The target is a LytR/AlgR family response regulator from Blautia, possibly a single domain of it: MDITYVENIGRNVRYNLQSGRKIEAGRRNGTFEEVVAPLADEKEFVQTHKSFFVNLKYIKSIRENHVLLDNGTEIPVAKRRKTELQNKYMAYTFGDEII

The starting binder is a nanobody, numbered sequentially along its chain: QVQLQESGGGLVQAGGSLRLSCTASGRTFMLPRNGWFRQAPGKDREFVAAINKNEGNADNAGSVKGRFTISRDNAKNTVYLQMNSLKPEDTAVYYCAAAERLEDGFLRNGRYWGQGTQVTVSS

Co-folded model of the target and the binder:
């Protein structure tokens, strides 16, 4: 299962797959952060915005107000989250592993 | 495989400038992604700047934006970090890194780091 990003839409959650398919989860139970927490433990994801949770593997570049995904999709980035996103993305990209 | 060697570090007064170089050997062309990181004593290594050959765009850490510029010279297999308006807080060991990214977004093979070059900024 190759999730590119997860989107919170009202009280619903949409999982966007690499294939282009979308899985509509039902009404979420808890906050968006709580729902996506199991994915966050897999260290490949980062929250870019209150409503968006993005797989680092599929980020092509970080722009001023959004990330550009490999498939051309643009995902918003909240200003207060940009530093953490940039650090995680670059650490992922270059394989920065602390001994 | 690829070996990266940093040069250009040293001691400089605050307000001064240095240019770091990172030369790749072991292949005749540069990897598509290049970056600089730094580590001050007692701190985690942090991102400084990166450049992607396909877009030509540079990304800079907020702390160095407007002062540092990353660039690349494909003919010389060299990446540069121009550091202007240096501050004592910029004192660190600077590492260059290179990475290969497949078109489908997977990061496999070809991630390399240099051994680092010391930059010391005195007041």
């Amino acid at each position: 299962m190759d999730i590119t990003y997860v989107e919170n839409i009202g009280r619903n959650v949409r999982y966007n797959l690499q294939s282009g398919r979308k899985i509509e989860a039902g009404r979420r139970n808890g906050t968006f952060e709580e729902v996506v927490a199991p994915l966050a433990d897999e260290k490949e994801f980062v929250q870019t915005h209150k409503s968006f949770f993005v797989n680092l593997k599929y980020i092509k570049s970080i722009r001023e107000n959004h990330v550009l995904l490999d498939n051309g999709t643009e995902i918003p980035v909240a200003k207060r989250r940009k530093t953490e996103l940039q650090n995680k993305y670059m650490a992922y990209t270059f394989g920065d592993e602390i001994i | 495989q690829v070996q990266l060697q940093e040069s250009g570090g040293g001691l400089v007064q605050a307000g001064g400038s240095l240019r770091l170089s990172c030369t790749a050997s072991g292949r005749t062309f540069m990897l598509p992604r290049n970056g600089w990181f730094r580590q001050a004593p007692g701190k985690d290594r942090e991102f400084v700047a990166a450049i992607n050959k396909n877009e030509g765009n540079a990304d800079n850490a907020g702390s160095v934006k407007g002062r540092f510029t990353i660039s690349r010279d494909n003919a010389k297999n060299t990446v540069y970090l121009q550091m202007n308006s240096l501050k004592p807080e910029d004192t660190a060991v600077y590492y260059c890194a290179a990475a290969e990214r497949l078109e489908d977004g997977f990061l496999r093979n070809g991630r390399y780091w240099g051994q680092g070059t010391q930059v010391t900024v005195s007041s």

All the structures and outcomes here are computed predictions, and none has been tested at the bench.

Q: Which better describes the R33→W + N34→I + A98→M variant: a stronger binder than the starting design, or a weaker one?

A: Neither; it is predicted to bind about equally well. In CDR1, R33 hydrogen-bonds to target Y89 and rests against T93 and F94. Tryptophan exchanges that bond for packing on target Y89 and M90, perhaps an even trade. Binder positions 34 and 98 only graze target F94, before and after. The starting design remains the parent, the best so far, on which the next mutations are made.

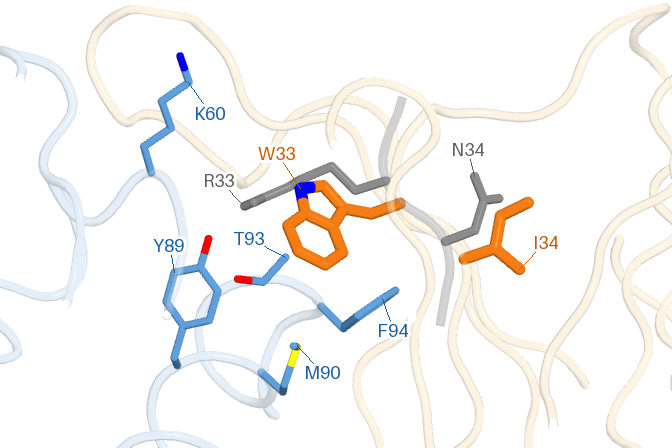
R33→W + N34→I near target K60, Y89, M90, T93 and F94, with old side chains gray, new ones orange and target residues blue. Each close-up shows one of several predicted models, with close polar atoms joined by dashes; the text counts only contacts that most of the models share.

Q: Would you expect G35→Y to destabilise the binder–target complex?

A: Yes, it is likely destabilised severely. This CDR1 glycine lies just within reach of target F94, and with tyrosine there the binder has no reliable placement. A large ring probably cannot fit where there was no side chain. G35 stays.

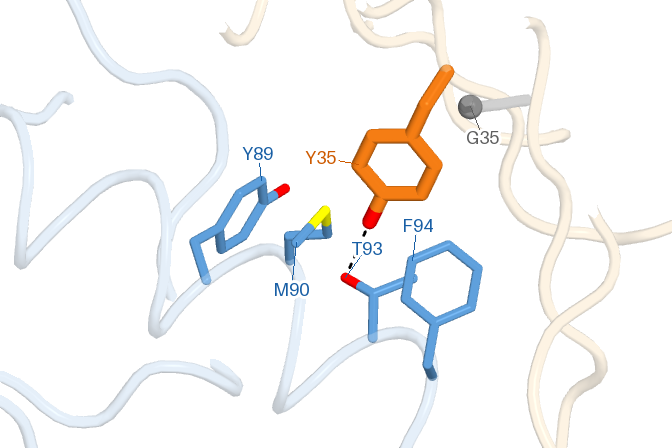
G35→Y beside target Y89, M90, T93 and F94.

Q: How does A98→Y affect this binder compared with the parent?

A: It probably underperforms the parent. A98, in CDR3, only brushes target F94, and the tyrosine variant cannot be docked with confidence. Since methionine is tolerated here in the first round, alongside other mutations, the trouble may be the rigid ring. Alanine is kept.

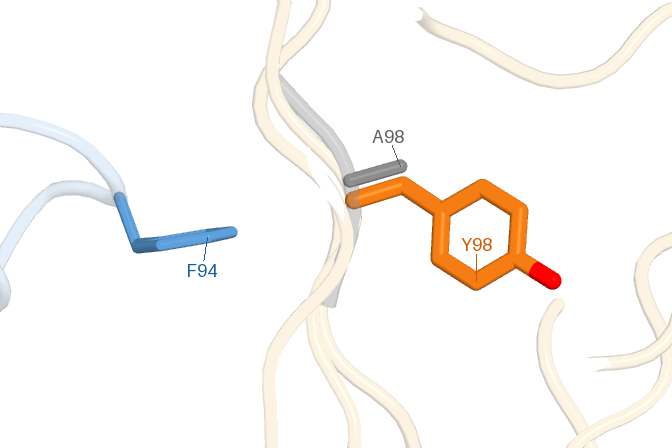
A98→Y with target F94.

Q: Were the binder to carry F106→Y, how would it fare against the target?

A: Likely on par with the parent. Either ring at this CDR3 position leans on target K57, and tyrosine adds a hydrogen bond to it. That bond may do little more than replace one with water. The parent is unchanged.

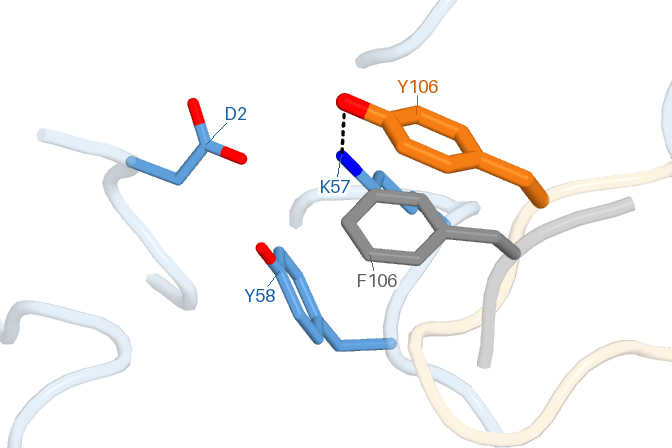
F106→Y near target D2, K57 and Y58.

Q: Is the R111→I variant a stronger binder than the parent, or a weaker one?

A: A much weaker one, by prediction. R111 of CDR3 lies against target F94 and G95, where a helix gives way to a loop. With isoleucine, no convincing complex forms. A branched, wholly nonpolar side chain may suit the exposed backbone there poorly, and arginine stays.

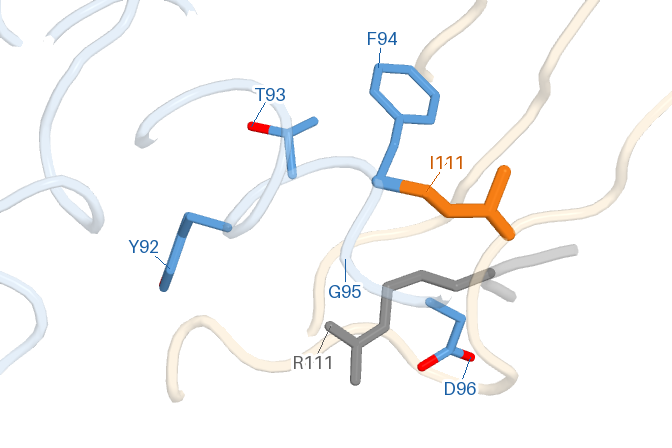
R111→I beside target Y92, T93, F94, G95 and D96.

Q: Would you expect R101→E to destabilise the complex?

A: No, the complex is likely stabilised. R101, in CDR3, hydrogen-bonds to target Y89 and the backbone of K57 and I59, and forms a salt bridge with D70. Glutamate makes no lasting contact at all. Elsewhere, binder R33 trades its bond to target Y89 for one to the T93 backbone, while framework F37 and F47 reach target A91 and N87. The contacts do not fully explain the gain, though releasing the arginine may let the rest settle better. This variant becomes the parent.

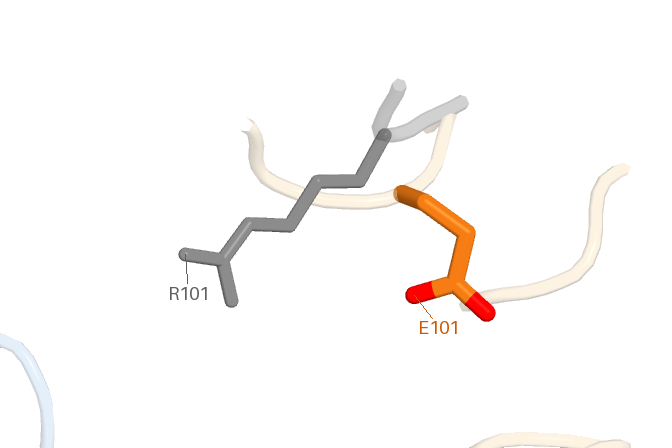
R101→E, with the old binder laid onto the new pose.

Q: How does D59→V + A98→W + D104→N compare with this new parent?

A: It probably falls far short. In the parent, D59 of CDR2 touches target M90, A98 skims target F94, and D104 of CDR3 sits near the like charge of target D70. Although that potential repulsion is removed, the variant finds no dependable pose. Another ring at position 98 is a suspect, but the mutations cannot be judged separately. None is kept.

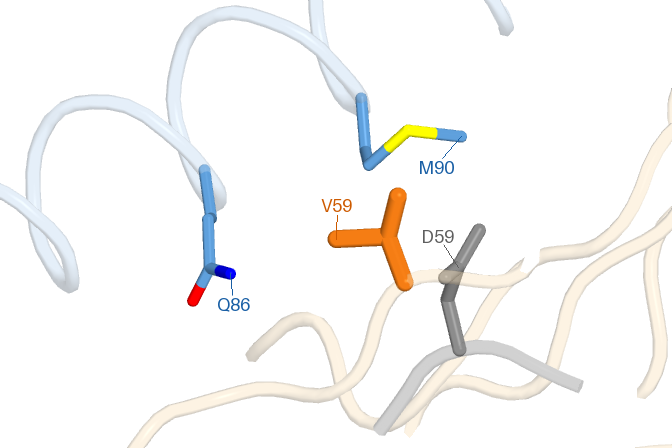
D59→V near target Q86 and M90.

Q: Were the binder to carry R33→K + A50→V + N52→F, how would it fare relative to the parent?

A: Likely better. In CDR2, N52 has no stable partner, whereas phenylalanine packs against target K60, S61, I62 and Y89. V50 reaches target M90 as well as F94, and K33 bonds to target Y89 where arginine held T93. The binder shifts, bringing its D59 to target K82 and Q86, and its K65 to target E64. Extra buried nonpolar surface and new salt bridges plausibly both help. The three mutations share the credit and all pass into the parent.

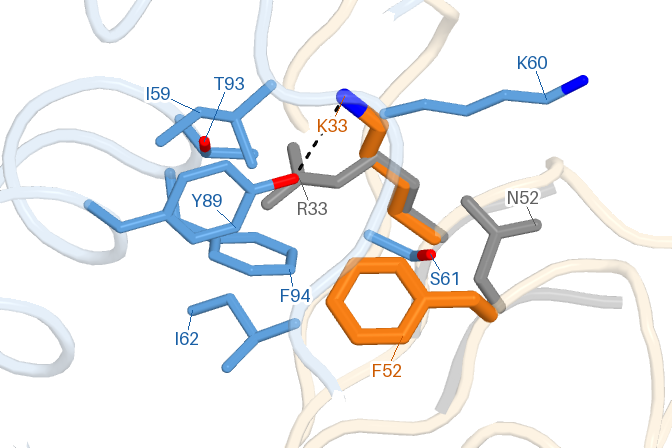
R33→K + N52→F, with the old binder laid onto the new pose, near target I59, K60, S61, I62, Y89, T93 and F94.

Q: Which better describes the N34→D variant: stronger than the parent, or weaker?

A: Stronger, according to the prediction. Both side chains at this CDR1 position hardly meet target F94, but binder E55 now settles against target K60 and S61. Direct contacts offer no explanation; aspartate may act by adjusting the binder's own loops. D34 is carried forward.

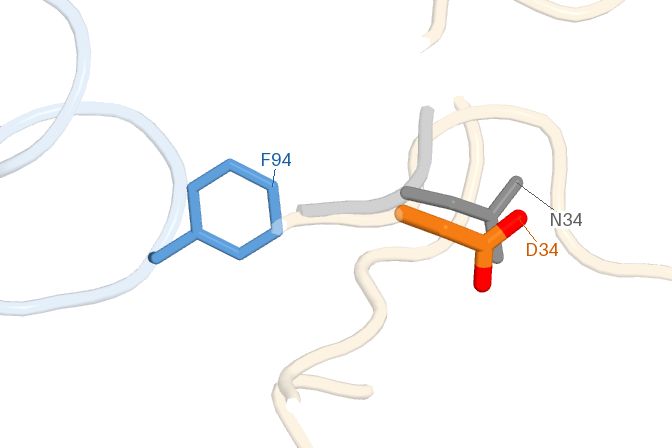
N34→D with target F94.

Q: Would you expect F52→L to destabilise the complex?

A: Yes, and probably by a lot. F52 covers target S61, I62 and Y89, while leucine reaches only S61. Binder N57 also loses its hydrogen bond to the target I62 backbone. Being hydrophobic is evidently not enough: the broad ring seems necessary to span from loop to helix. F52 stays.

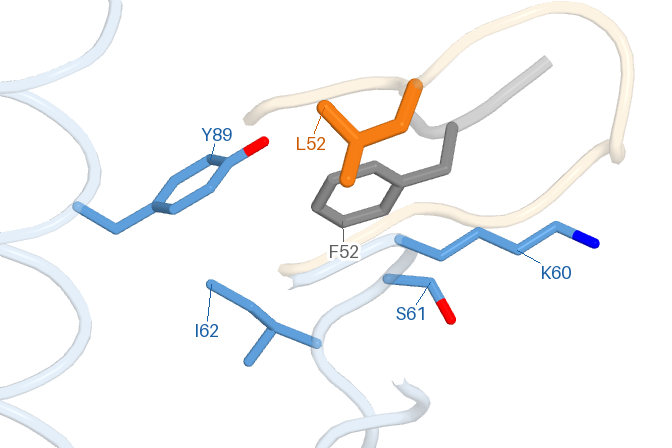
F52→L beside target K60, S61, I62 and Y89.

Q: What does G105→E do to this binder, compared with the parent?

A: The variant probably matches the parent. This CDR3 glycine has only a glancing contact with target K57, and glutamate forms no lasting pair with that lysine. An opposite charge nearby does not guarantee a salt bridge. The mutation is not adopted.

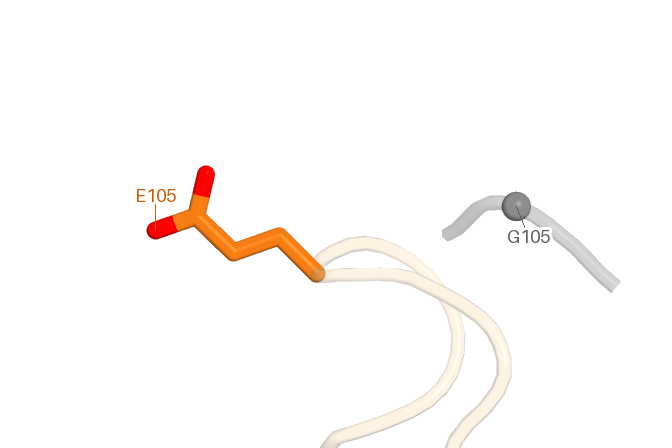
G105→E, with the old binder laid onto the new pose.

Q: With G35→N + F52→L + L102→I, how would the binder fare against the target?

A: Likely far worse than the parent, with no trustworthy pose. Binder G35 is only marginally in touch with target F94, as is L102 of CDR3 with target K57 and Y92. F52→L is already very costly alone and could account for the result, leaving the other two effects unknown. The parent stands.

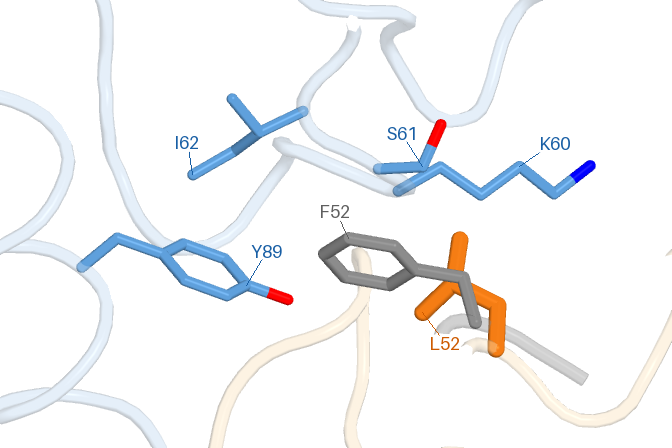
F52→L, with the variant laid onto the earlier design's pose, near target K60, S61, I62 and Y89.

Q: Does R111→H give a stronger binder than the parent, or a weaker one?

A: Neither; predicted binding is about equal. Histidine loses arginine's hydrogen bonds to the backbone of target Y92 and T93 but still lies against F94 and G95. Set beside the isoleucine round, this suggests that packing by a polar side chain with a flat end matters more than those bonds. The parent keeps R111.

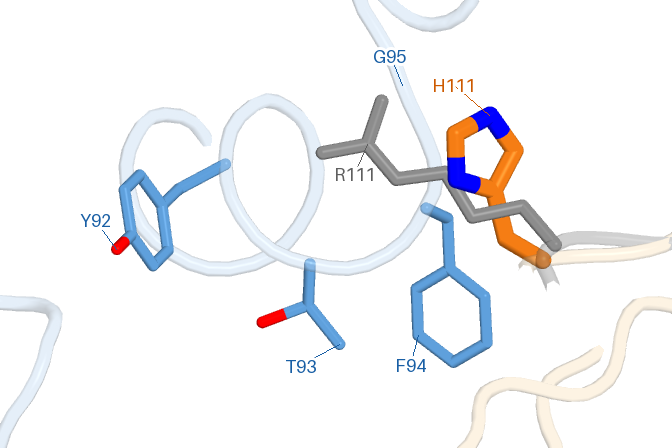
R111→H beside target Y92, T93, F94 and G95.

Q: Should we expect D59→N to destabilise the complex?

A: Yes, it is likely destabilised. Asparagine preserves the packing on target I62 and the hydrogen bond to Q86, but loses the salt bridge to K82. Binder N57 also lets go of target S61. With the side chain's shape nearly unchanged, the missing charge is the probable cause. D59 is retained.

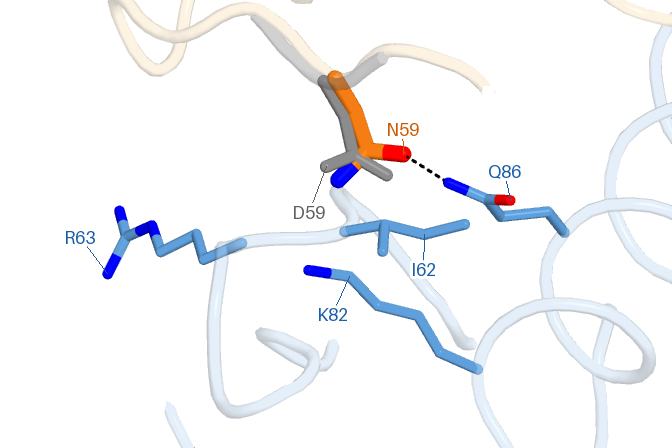
D59→N near target I62, R63, K82 and Q86.

Q: How does V50→S + F52→S + N57→L measure up to the parent?

A: It probably underperforms by a wide margin. The serines remove the nonpolar bulk that V50 presents to target M90 and F94, and F52 to target S61, I62 and Y89. Leucine lacks the amide that suits N57 to bonding with target S61 and I62. No credible complex emerges, the blame cannot be divided, and all three CDR2 mutations are dropped.

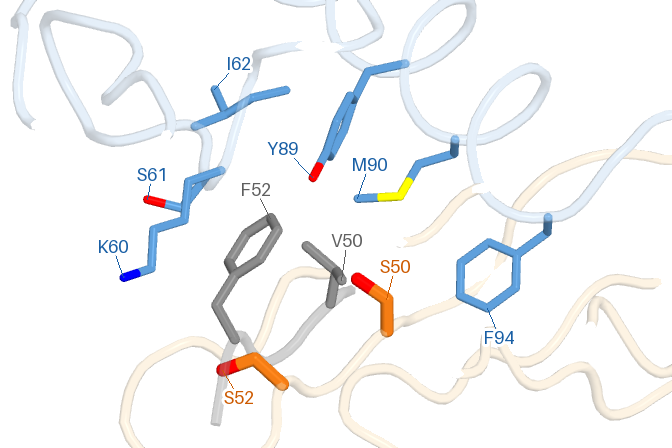
V50→S + F52→S near target K60, S61, I62, Y89, M90 and F94.

Q: Were the binder to carry G105→S, how would it fare?

A: Likely level with the parent. Glycine's faint contact with target K57 goes, and serine finds no steady partner, although binder L102 now meets target T93. As with glutamate, the side chain seems to sit outside the interface. Glycine remains.

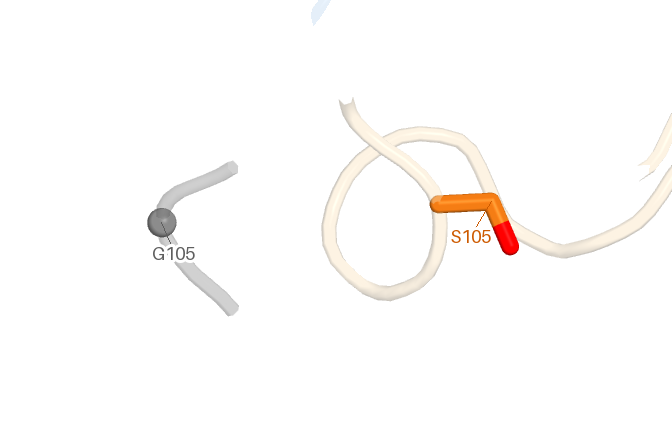
G105→S, with the old binder laid onto the new pose.

Q: Which better describes N57→L on its own: a stronger binder, or a weaker one?

A: It is predicted to be far weaker than the parent. N57 hydrogen-bonds to target S61 and the backbone of I62, whereas leucine merely rests against R63. That packing apparently cannot make up for leaving the target loop's polar groups without their partner. N57 stays.

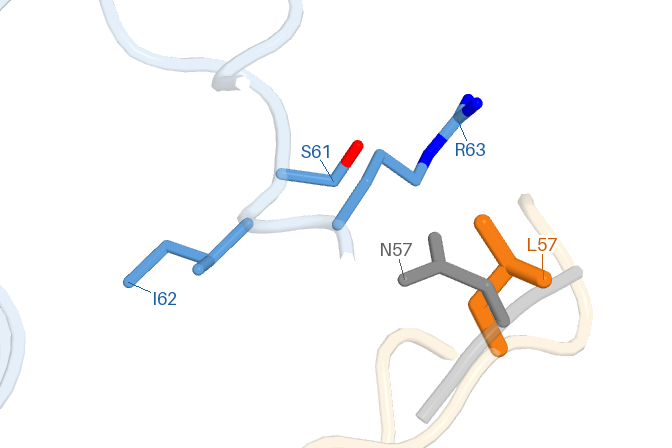
N57→L beside target S61, I62 and R63.

Q: Would you expect P32→L + K33→A + F106→D to destabilise the complex?

A: Yes, probably severely, and the binder can no longer be placed with confidence. Neither P32 in CDR1 nor F106 in CDR3 holds the target steadily in the parent, so the obvious loss is the bond from K33 to target Y89. Changes in loop shape could matter too, and this round cannot separate them. The parent is kept.

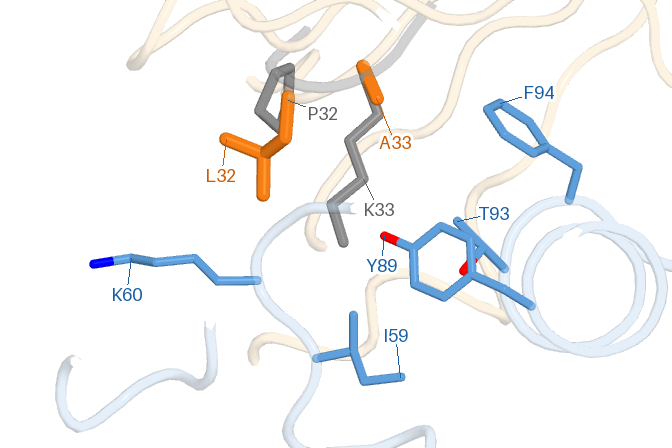
P32→L + K33→A, with the variant laid onto the earlier design's pose, near target I59, K60, Y89, T93 and F94.

The best design overall, predicted to bind far better than the start and with a confidently modelled interface, carries R33→K + N34→D + A50→V + N52→F + R101→E: QVQLQESGGGLVQAGGSLRLSCTASGRTFMLPKDGWFRQAPGKDREFVAVIFKNEGNADNAGSVKGRFTISRDNAKNTVYLQMNSLKPEDTAVYYCAAAEELEDGFLRNGRYWGQGTQVTVSS

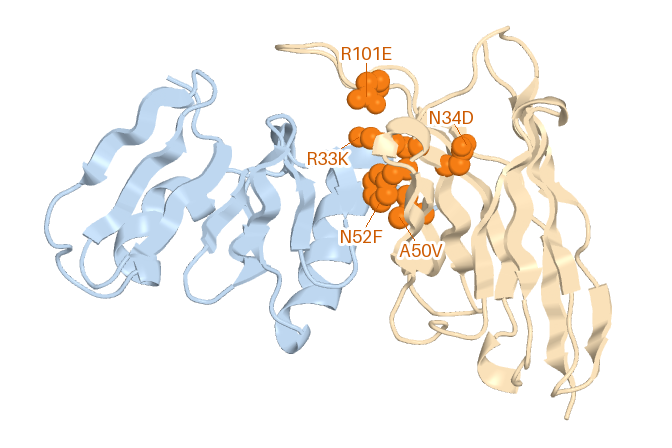
The whole final complex, with the target pale blue, the binder pale orange and side chains that differ from the start as orange spheres.

So what does this target want? The predictions favor a nonpolar cover over its helical residues M90 and F94, supplied by binder F37, F47, V50, A97, A99 and W113. Beside that patch, they favor an aromatic ring at binder position 52, spanning target S61, I62 and Y89. Polar partners complete the interface: a hydrogen-bonding side chain at 57 for the target's S61–I62 loop, a negative charge at 59 for target K82, and arginine or histidine at 111 against target F94 and G95. Binder K33 bonds to target Y89, though its contribution is never isolated. D34 and E101 are also favored in the binder, apparently for indirect reasons.

The predictions argue against large rings at binder positions 35 and 98, leucine at 52 or 57, isoleucine at 111 and loss of the charge at 59. Adding polar groups at the fringe, as with glutamate or serine at 105 or tyrosine at 106, is expected to gain little.